The starting design is an 86-residue minibinder directed at the bacterial protein VacJ.

Starting design: GLNPSNVTEEEAKVLYEQNKEKFGGSSKKISLVSILKLLKESPLGQEFIAAASEQAGGDPEEAALIVLRLMKELREYFLRFAEAEQ

Target sequence: MHEFEKFGFVNRTALAIKPKKPFHDWLQSIEADDYGDYLKDSDVYLLPDYDDIKQMEAWLKKNFDLIFSEQLNQWYVDDSLWPQKRTFKMFNEWFDYWLCTMVSDTQQSQLSK

The two are predicted to dock like this:
């Protein structure tokens, strides 16, 4: 208990996500350049404060295209050149991701947007 | 000197104003691809890329991660600047 009391828990769960080779190949196909080194980092999305991983998995299966399209839009805004029939199977092929049920904040100031 | 790991709003504004026509006239559609092109093609952007390479000690993978963070921060600034112009 003592170490949990040092860090505040954020009332969110999290999805960490990283593009895979199909995403890189797509971006390279429309922008004839090598983006590989720029695609080695991950993004984190805060999700509702779910109690278990099954709820997070259900959310993702229903809402994956919000994440998929946001990732595409960050890199290339012309949605006519995005993959058009985006399925959850494709999402799993295009991204590595990690579902985290607990988010701890090491800072004292409030999160802001 | 420039710090690509902590770009200021003032530096972002200079880049934005000098290059905003390159976003095709729609400030609502600012992308990491267009920002990377801007960095490679503008004198100030080239200075930021050079500073990132120096900060990375010449390691291209580490430099790319510094540049990616810079691109994401610039995208956030540019979206705010474009919104304020509406």
């Amino acid at each position: 208990m003592h170490e949990f009391e040092k860090f505040g828990f954020v009332n969110r769960t999290a999805l960490a996500i990283k593009p895979k080779k199909p995403f890189h190949d797509w971006l390279q196909s429309i922008e004839a350049d090598d983006y590989g080194d720029y695609l080695k980092d991950s993004d984190v999305y805060l999700l509702p404060d779910y109690d278990d991983i099954k709820q997070m998995e259900a959310w993702l299966k229903k809402n994956f295209d919000l994440i998929f399209s946001e990732q595409l839009n960050q890199w290339y805004v012309d949605d006519s050149l995005w993959p058009q029939k985006r399925t959850f199977k494709m999402f799993n092929e295009w991204f590595d991701y990690w579902l985290c049920t607990m988010v701890s904040d090491t800072q004292q100031s409030q999160l802001s947007k | 000197g420039l710090n690509p790991s902590n770009v200021t709003e003032e530096e972002a504004k200079v880049l934005y104003e000098q290059n905003k026509e390159k976003f095709g006239g729609s400030s609502k559609k600012i992308s990491l691809v267009s920002i990377l092109k801007l960095l490679k093609e503008s004198p100030l952007g080239q200075e930021f890329i050079a500073a990132a390479s120096e900060q990375a000690g010449g390691d291209p993978e580490e430099a790319a991660l510094i540049v990616l963070r810079l691109m994401k921060e610039l995208r956030e600034y540019f979206l705010r600047f474009a919104e304020a112009e509406q």

The binder rests on VacJ through helices 2 and 4. Its Leu32 and Val33 form backbone hydrogen bonds with target Gln74 and Trp75, while nonpolar side chains cover target Tyr35, Tyr38 and Trp75, flanked by salt bridges. All structures and binding effects described here are computed predictions, not measurements. Each round edits the template, the best design so far.

## Round 1

Binder leucine 32, against target Gln74 and Trp75, goes to isoleucine, and leucine 65, against target Asp41, to lysine. Predicted affinity is lower. Ile32 keeps both contacts while Lys65 finds no steady partner, but either edit could be responsible.

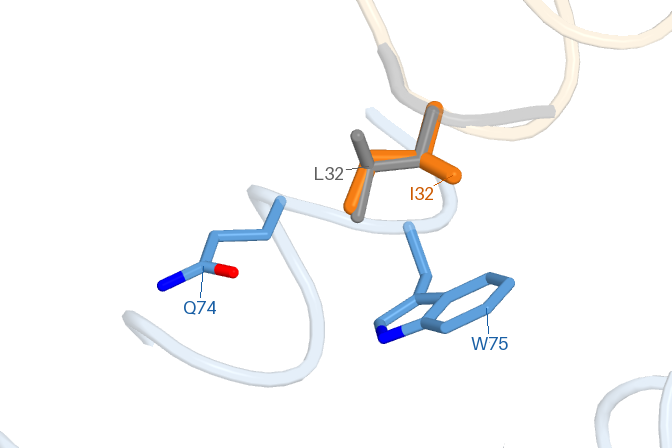
Leucine 32 (gray) to isoleucine (orange), with target Gln74 and Trp75 (blue). Dashes in these pictures mark polar contacts in a single prediction; the text counts only contacts that most of the models share.

## Round 2

Leucine 32 to isoleucine is now paired with leucine 68 to tryptophan; Leu68 touches target Tyr38, Asp41 and Trp75. The modelled interface deteriorates sharply. Both new residues keep their partners, but binder Val33 loses its backbone hydrogen bond, perhaps because the bulky indole pushes the chains apart.

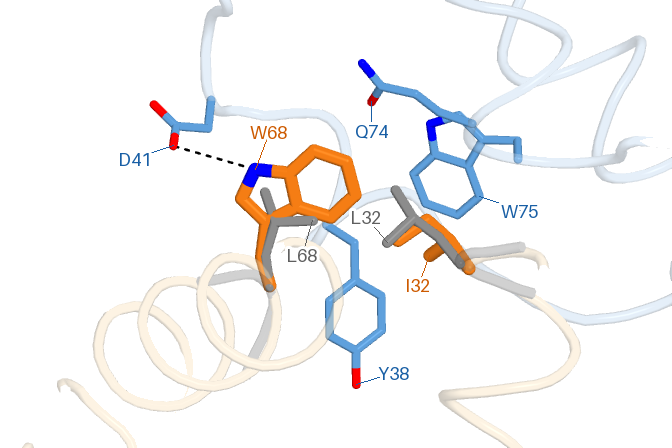
Leucine 68 to tryptophan and leucine 32 to isoleucine, with target Tyr38, Asp41, Gln74 and Trp75.

## Round 3

Leucine 36, against target Tyr35 and Tyr38, goes to phenylalanine, and lysine 72, salt-bridged to target Asp43, to valine. The variant is predicted to bind worse. Phe36 adds contact with target Asp33, but Val72 only grazes target Gln74, and the lost charge pair is a plausible cost.

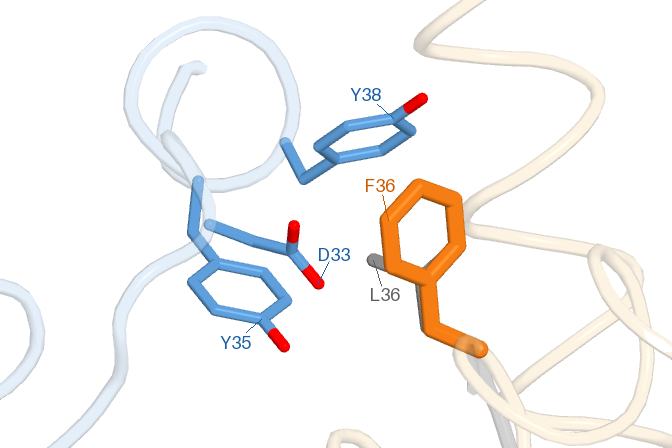
Leucine 36 to phenylalanine, with target Asp33, Tyr35 and Tyr38.

## Round 4

Lysine 29, a loop residue brushing target Val77, goes to arginine, and leucine 32, on target Gln74 and Trp75, to phenylalanine. Predicted affinity is about the same, and the template stays. Both positions retain their contacts, suggesting that position 32 has room for a nonpolar ring.

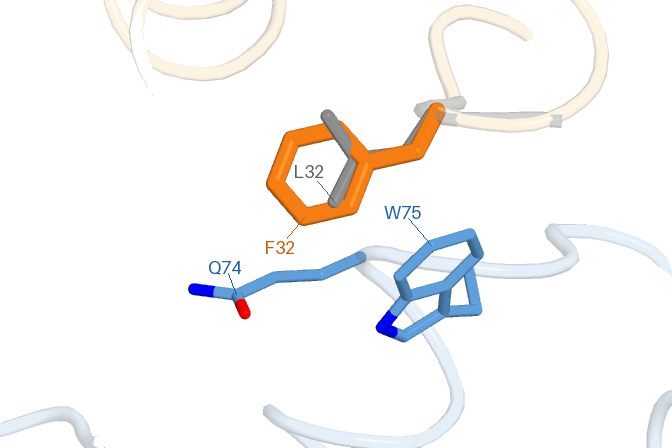
Leucine 32 to phenylalanine, with target Gln74 and Trp75.

## Round 5

Valine 33, touching target Glu31, Tyr35 and Trp75, goes to alanine, and binder lysine 40, paired with target Asp33, to leucine. Predicted affinity decreases greatly. Ala33 keeps its backbone bond but packs only against target Tyr76, and Leu40 has no steady contact. Lost packing and the lost salt bridge may both contribute.

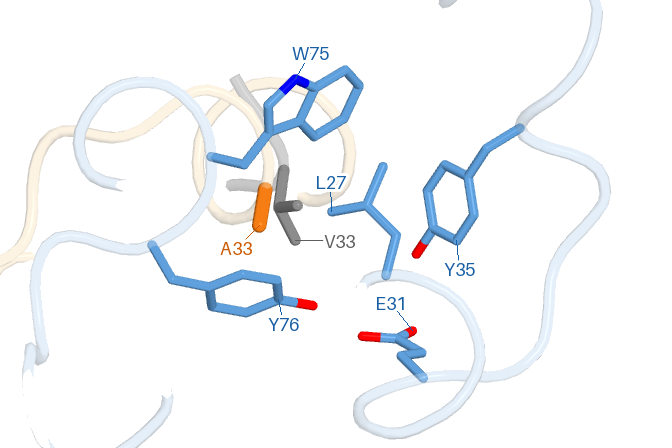
Valine 33 to alanine, with target Leu27, Glu31, Tyr35, Trp75 and Tyr76.

## Round 6

Lysine 37, salt-bridged to target Glu31, is edited to arginine. The variant is predicted to bind about as well and is not kept. Arginine forms the same bridge, so either positive side chain seems to serve.

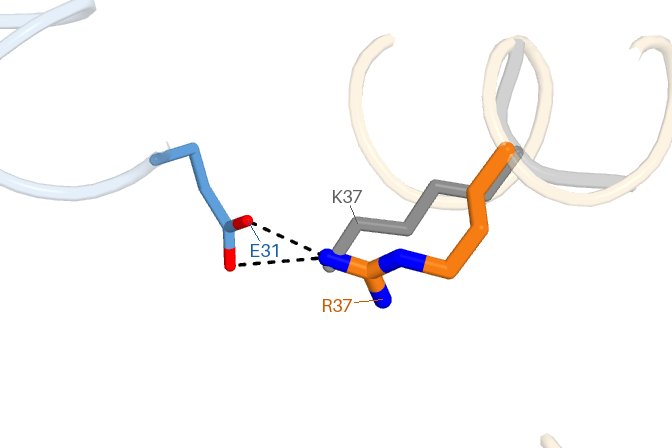
Lysine 37 to arginine, with target Glu31.

## Round 7

Leucine 32, on target Gln74 and Trp75, goes to alanine, and leucine 36, on target Tyr35 and Tyr38, to phenylalanine. This is a much poorer predicted binder. Phe36 still meets both tyrosines, while Ala32 keeps its backbone bond to Gln74 but no longer packs against it. Alanine may be too small, although its effect is not isolated.

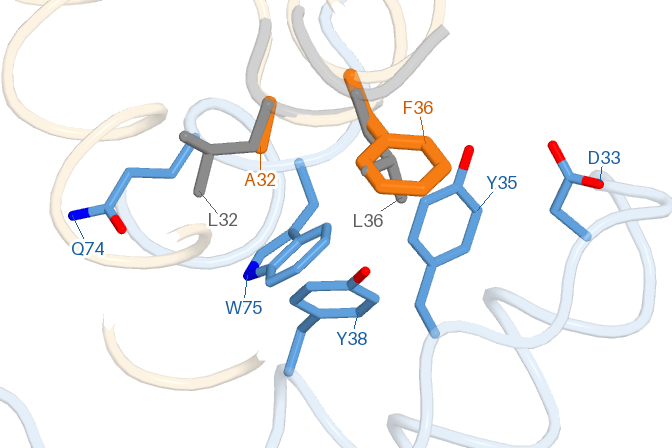
Leucine 36 to phenylalanine and leucine 32 to alanine, with target Tyr35, Tyr38, Gln74 and Trp75.

## Round 8

Isoleucine 30, lightly touching target Val77, goes to methionine, and leucine 32, on target Gln74 and Trp75, to glutamate. Predicted affinity is far lower. The binder cannot be placed reliably, so its contacts are unknown; a charge against the tryptophan ring is a likely liability.

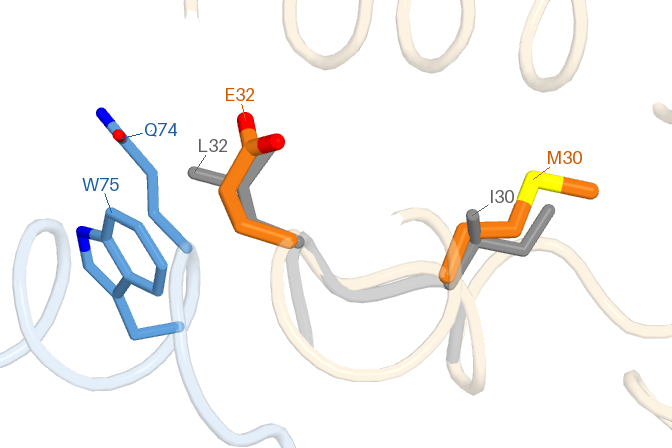
Leucine 32 to glutamate and isoleucine 30 to methionine, with target Gln74 and Trp75.

## Round 9

Asparagine 19 in helix 1, without steady target contact, goes to histidine, and valine 67 in helix 4, against target Tyr38, to isoleucine. The modelled interface improves, and both edits enter the template. His19 remains unengaged, while Ile67 still meets Tyr38. Its extra carbon may cover the ring better, but the two edits are not separated.

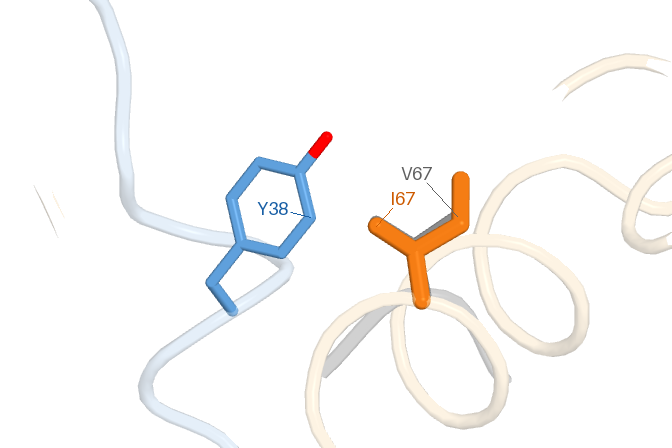
Valine 67 to isoleucine, with target Tyr38.

## Round 10

Glutamate 73 in helix 4, which has no steady partner on VacJ, goes to arginine. Predicted affinity is essentially unchanged, and the template stays. Arg73 also lacks a partner, which probably explains why reversing the charge matters little.

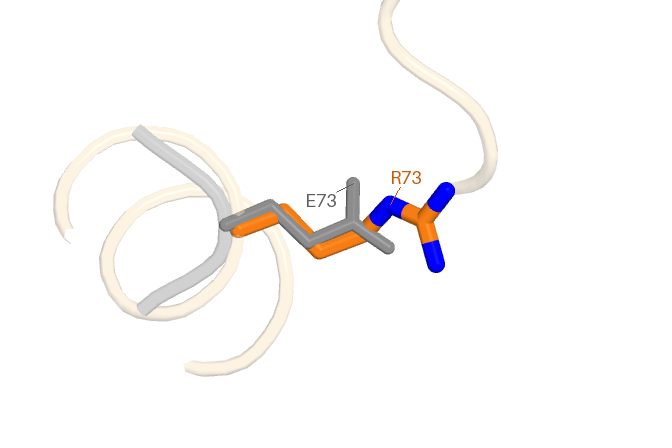
Glutamate 73 to arginine, with no target residue near enough to draw.

## Round 11

Leucine 68, now touching target Tyr38 and Trp75, is edited to alanine. Predicted affinity increases, and the variant becomes the template. Ala68 contacts target Tyr38 and Asp41, and binder Lys72 gains a salt bridge to Asp41 and a hydrogen bond to its backbone. The smaller side chain appears to make room for this pairing, consistent with the poor result of the tryptophan variant.

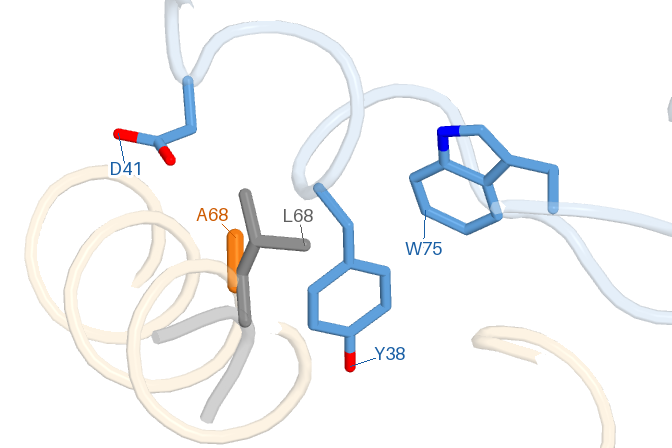
Leucine 68 to alanine, with target Tyr38, Asp41 and Trp75.

## Round 12

Lysine 37, still paired with target Glu31, goes to arginine on the updated template. The modelled interface is again about as good, and lysine stays. The salt bridge persists, with no apparent benefit from the larger charged group.

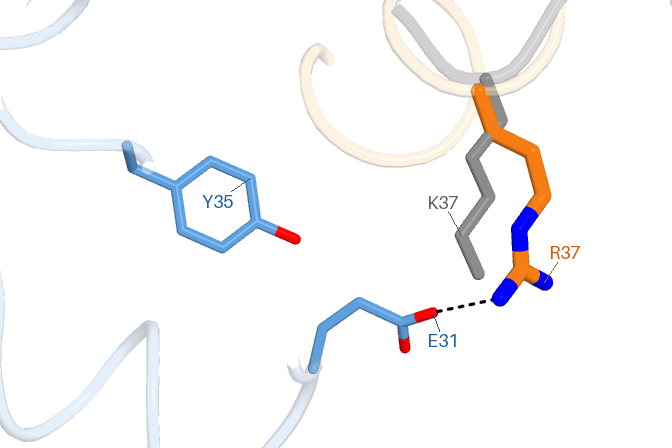
Lysine 37 to arginine, with target Glu31 and Tyr35.

## Round 13

Alanine 64, against target Asp37 and Tyr38, goes to tyrosine, and methionine 71, against target Tyr38 and Trp75, to phenylalanine. The variant is predicted to bind far worse. Both rings keep those partners, but target Asp41 loses its contact with binder Ala68 and its backbone bond with Lys72. Added bulk may hold helix 4 away.

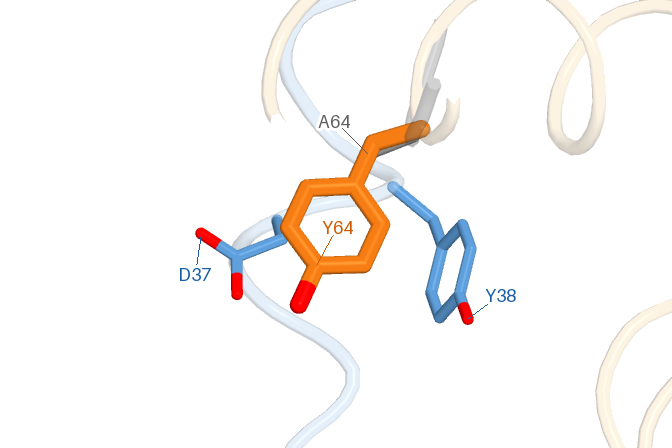
Alanine 64 to tyrosine, with target Asp37 and Tyr38.

## Round 14

Serine 31, a loop residue skimming target Gln74 through Val77, is edited to glutamine. Predicted affinity is higher, and the edit joins the template. Gln31 lies against target Tyr76 and Val77 and hydrogen-bonds to the Val77 backbone. Its longer reach seems to outweigh the loss of binder Lys72's bond to the target Asp41 backbone.

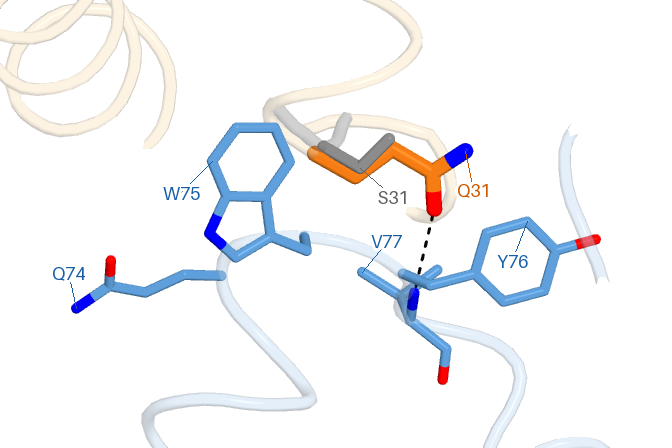
Serine 31 to glutamine, with target Gln74 through Val77.

## Round 15

Valine 33, nestled among target Leu27, Glu31, Tyr35, Trp75 and Tyr76, goes to leucine. So does arginine 75, which now pairs with target Glu70 and touches Gln74. Predicted affinity decreases steeply. No dependable complex emerges; crowding at position 33, the removed charge or both could be the cause.

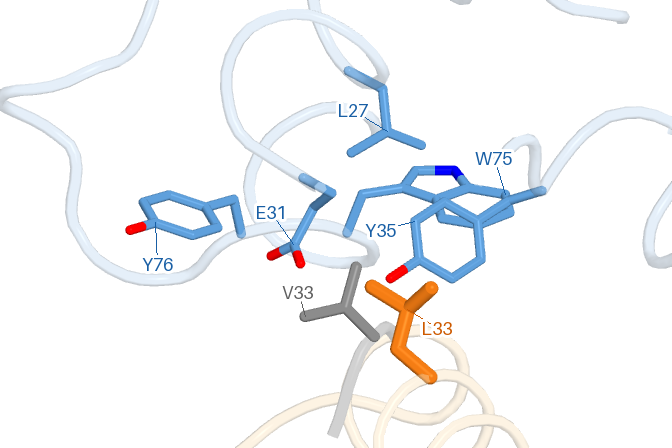
Valine 33 to leucine, with target Leu27, Glu31, Tyr35, Trp75 and Tyr76.

## Round 16

Leucine 32, on target Gln74 and Trp75, is edited to tyrosine. The result is a far poorer predicted binder. Its placement is uncertain, but since phenylalanine appears tolerated in the starting design, burying the hydroxyl is a likelier problem than ring size.

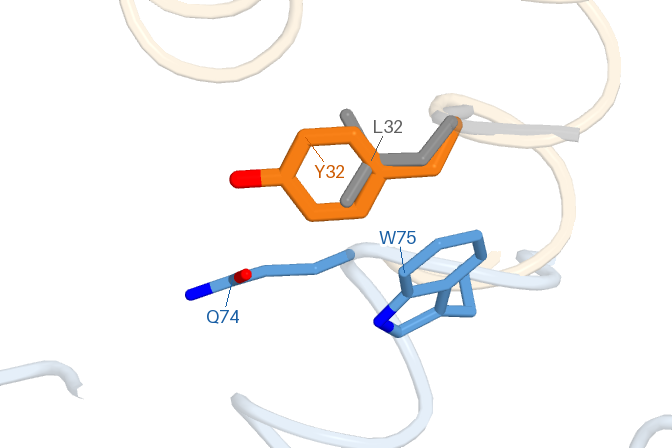
Leucine 32 to tyrosine, overlaid on the template's pose, with target Gln74 and Trp75.

## Round 17

Glutamine 31, which touches target Tyr76 and hydrogen-bonds to Val77, goes to isoleucine. Predicted affinity is much lower. There is no trustworthy pose to inspect, but isoleucine's side chain cannot hydrogen-bond, and its branching may fit the loop less well than serine or glutamine.

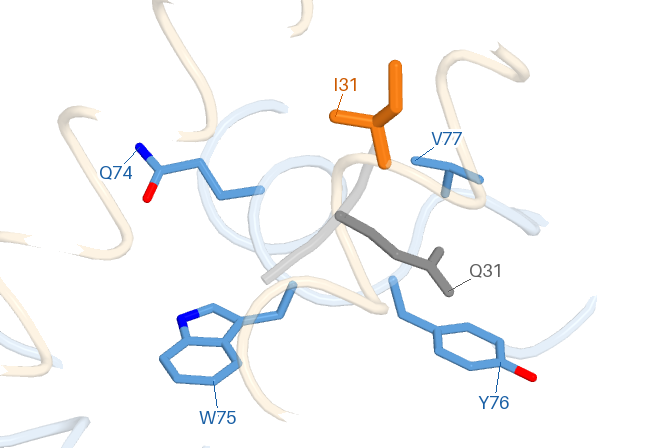
Glutamine 31 to isoleucine, overlaid on the template's pose, with target Gln74 through Val77.

## Round 18

Leucine 36, against target Tyr35 and Tyr38, is edited to glutamine. The modelled interface deteriorates severely. Gln36 leaves both rings and only brushes target Asp33, suggesting that a polar amide is a poor match for this aromatic patch.

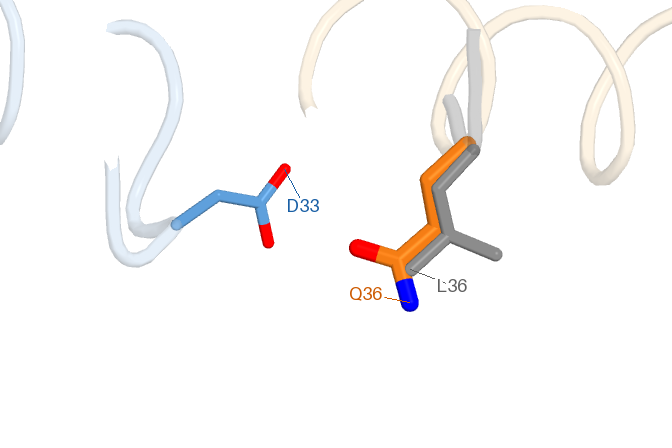
Leucine 36 to glutamine, with the template overlaid on the new pose, near target Asp33.

## Round 19

Arginine 75, salt-bridged to target Glu70 and resting on Gln74, goes to histidine. The variant is predicted to bind much worse. Its contacts cannot be assigned with confidence, but histidine, shorter and mostly neutral, probably cannot sustain the bridge.

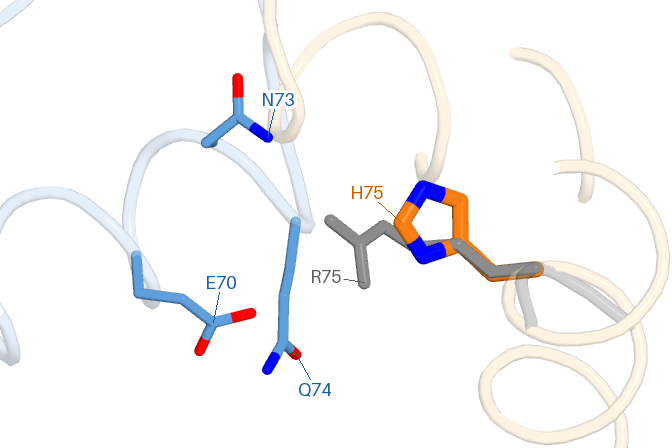
Arginine 75 to histidine, overlaid on the template's pose, with target Glu70, Asn73 and Gln74.

## Final design

The best design is the template from round 14, a far better predicted binder than the start, with a confidently modelled interface. It carries asparagine 19 to histidine, serine 31 to glutamine, valine 67 to isoleucine and leucine 68 to alanine.

Final sequence: GLNPSNVTEEEAKVLYEQHKEKFGGSSKKIQLVSILKLLKESPLGQEFIAAASEQAGGDPEEAALIIARLMKELREYFLRFAEAEQ

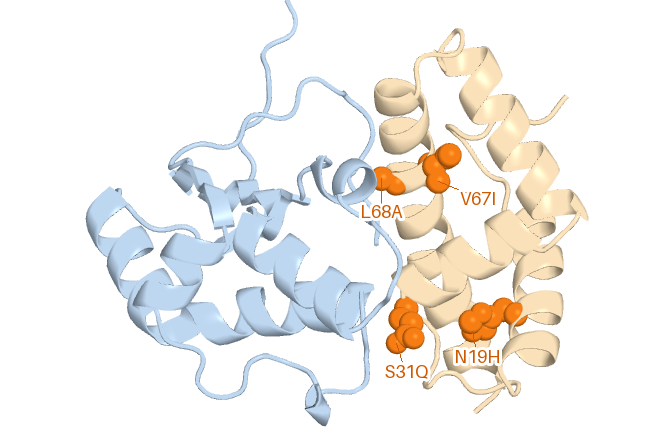
The final complex, with VacJ pale blue, the binder pale orange and the changed side chains as orange spheres.

The predictions favor a nonpolar core of binder Leu32, Val33, Leu36, Ile67 and Met71 over target Tyr35, Tyr38 and Trp75, anchored by backbone hydrogen bonds from positions 32 and 33. They also favor glutamine at 31, reaching the target Val77 backbone, and a small side chain at 68 and possibly 64. Around this core, binder Lys40 pairs with target Asp33, Lys72 with target Asp41 and Asp43, Arg75 with target Glu70, and Glu61 with target Lys40.

Single edits argue against tyrosine at 32, glutamine at 36, isoleucine at 31 and histidine at 75. Paired edits suggest, less firmly, avoiding large aromatics at 64, 68 and 71, a tiny or charged residue at 32, resizing Val33, and removing the binder's lysines at 40 and 72.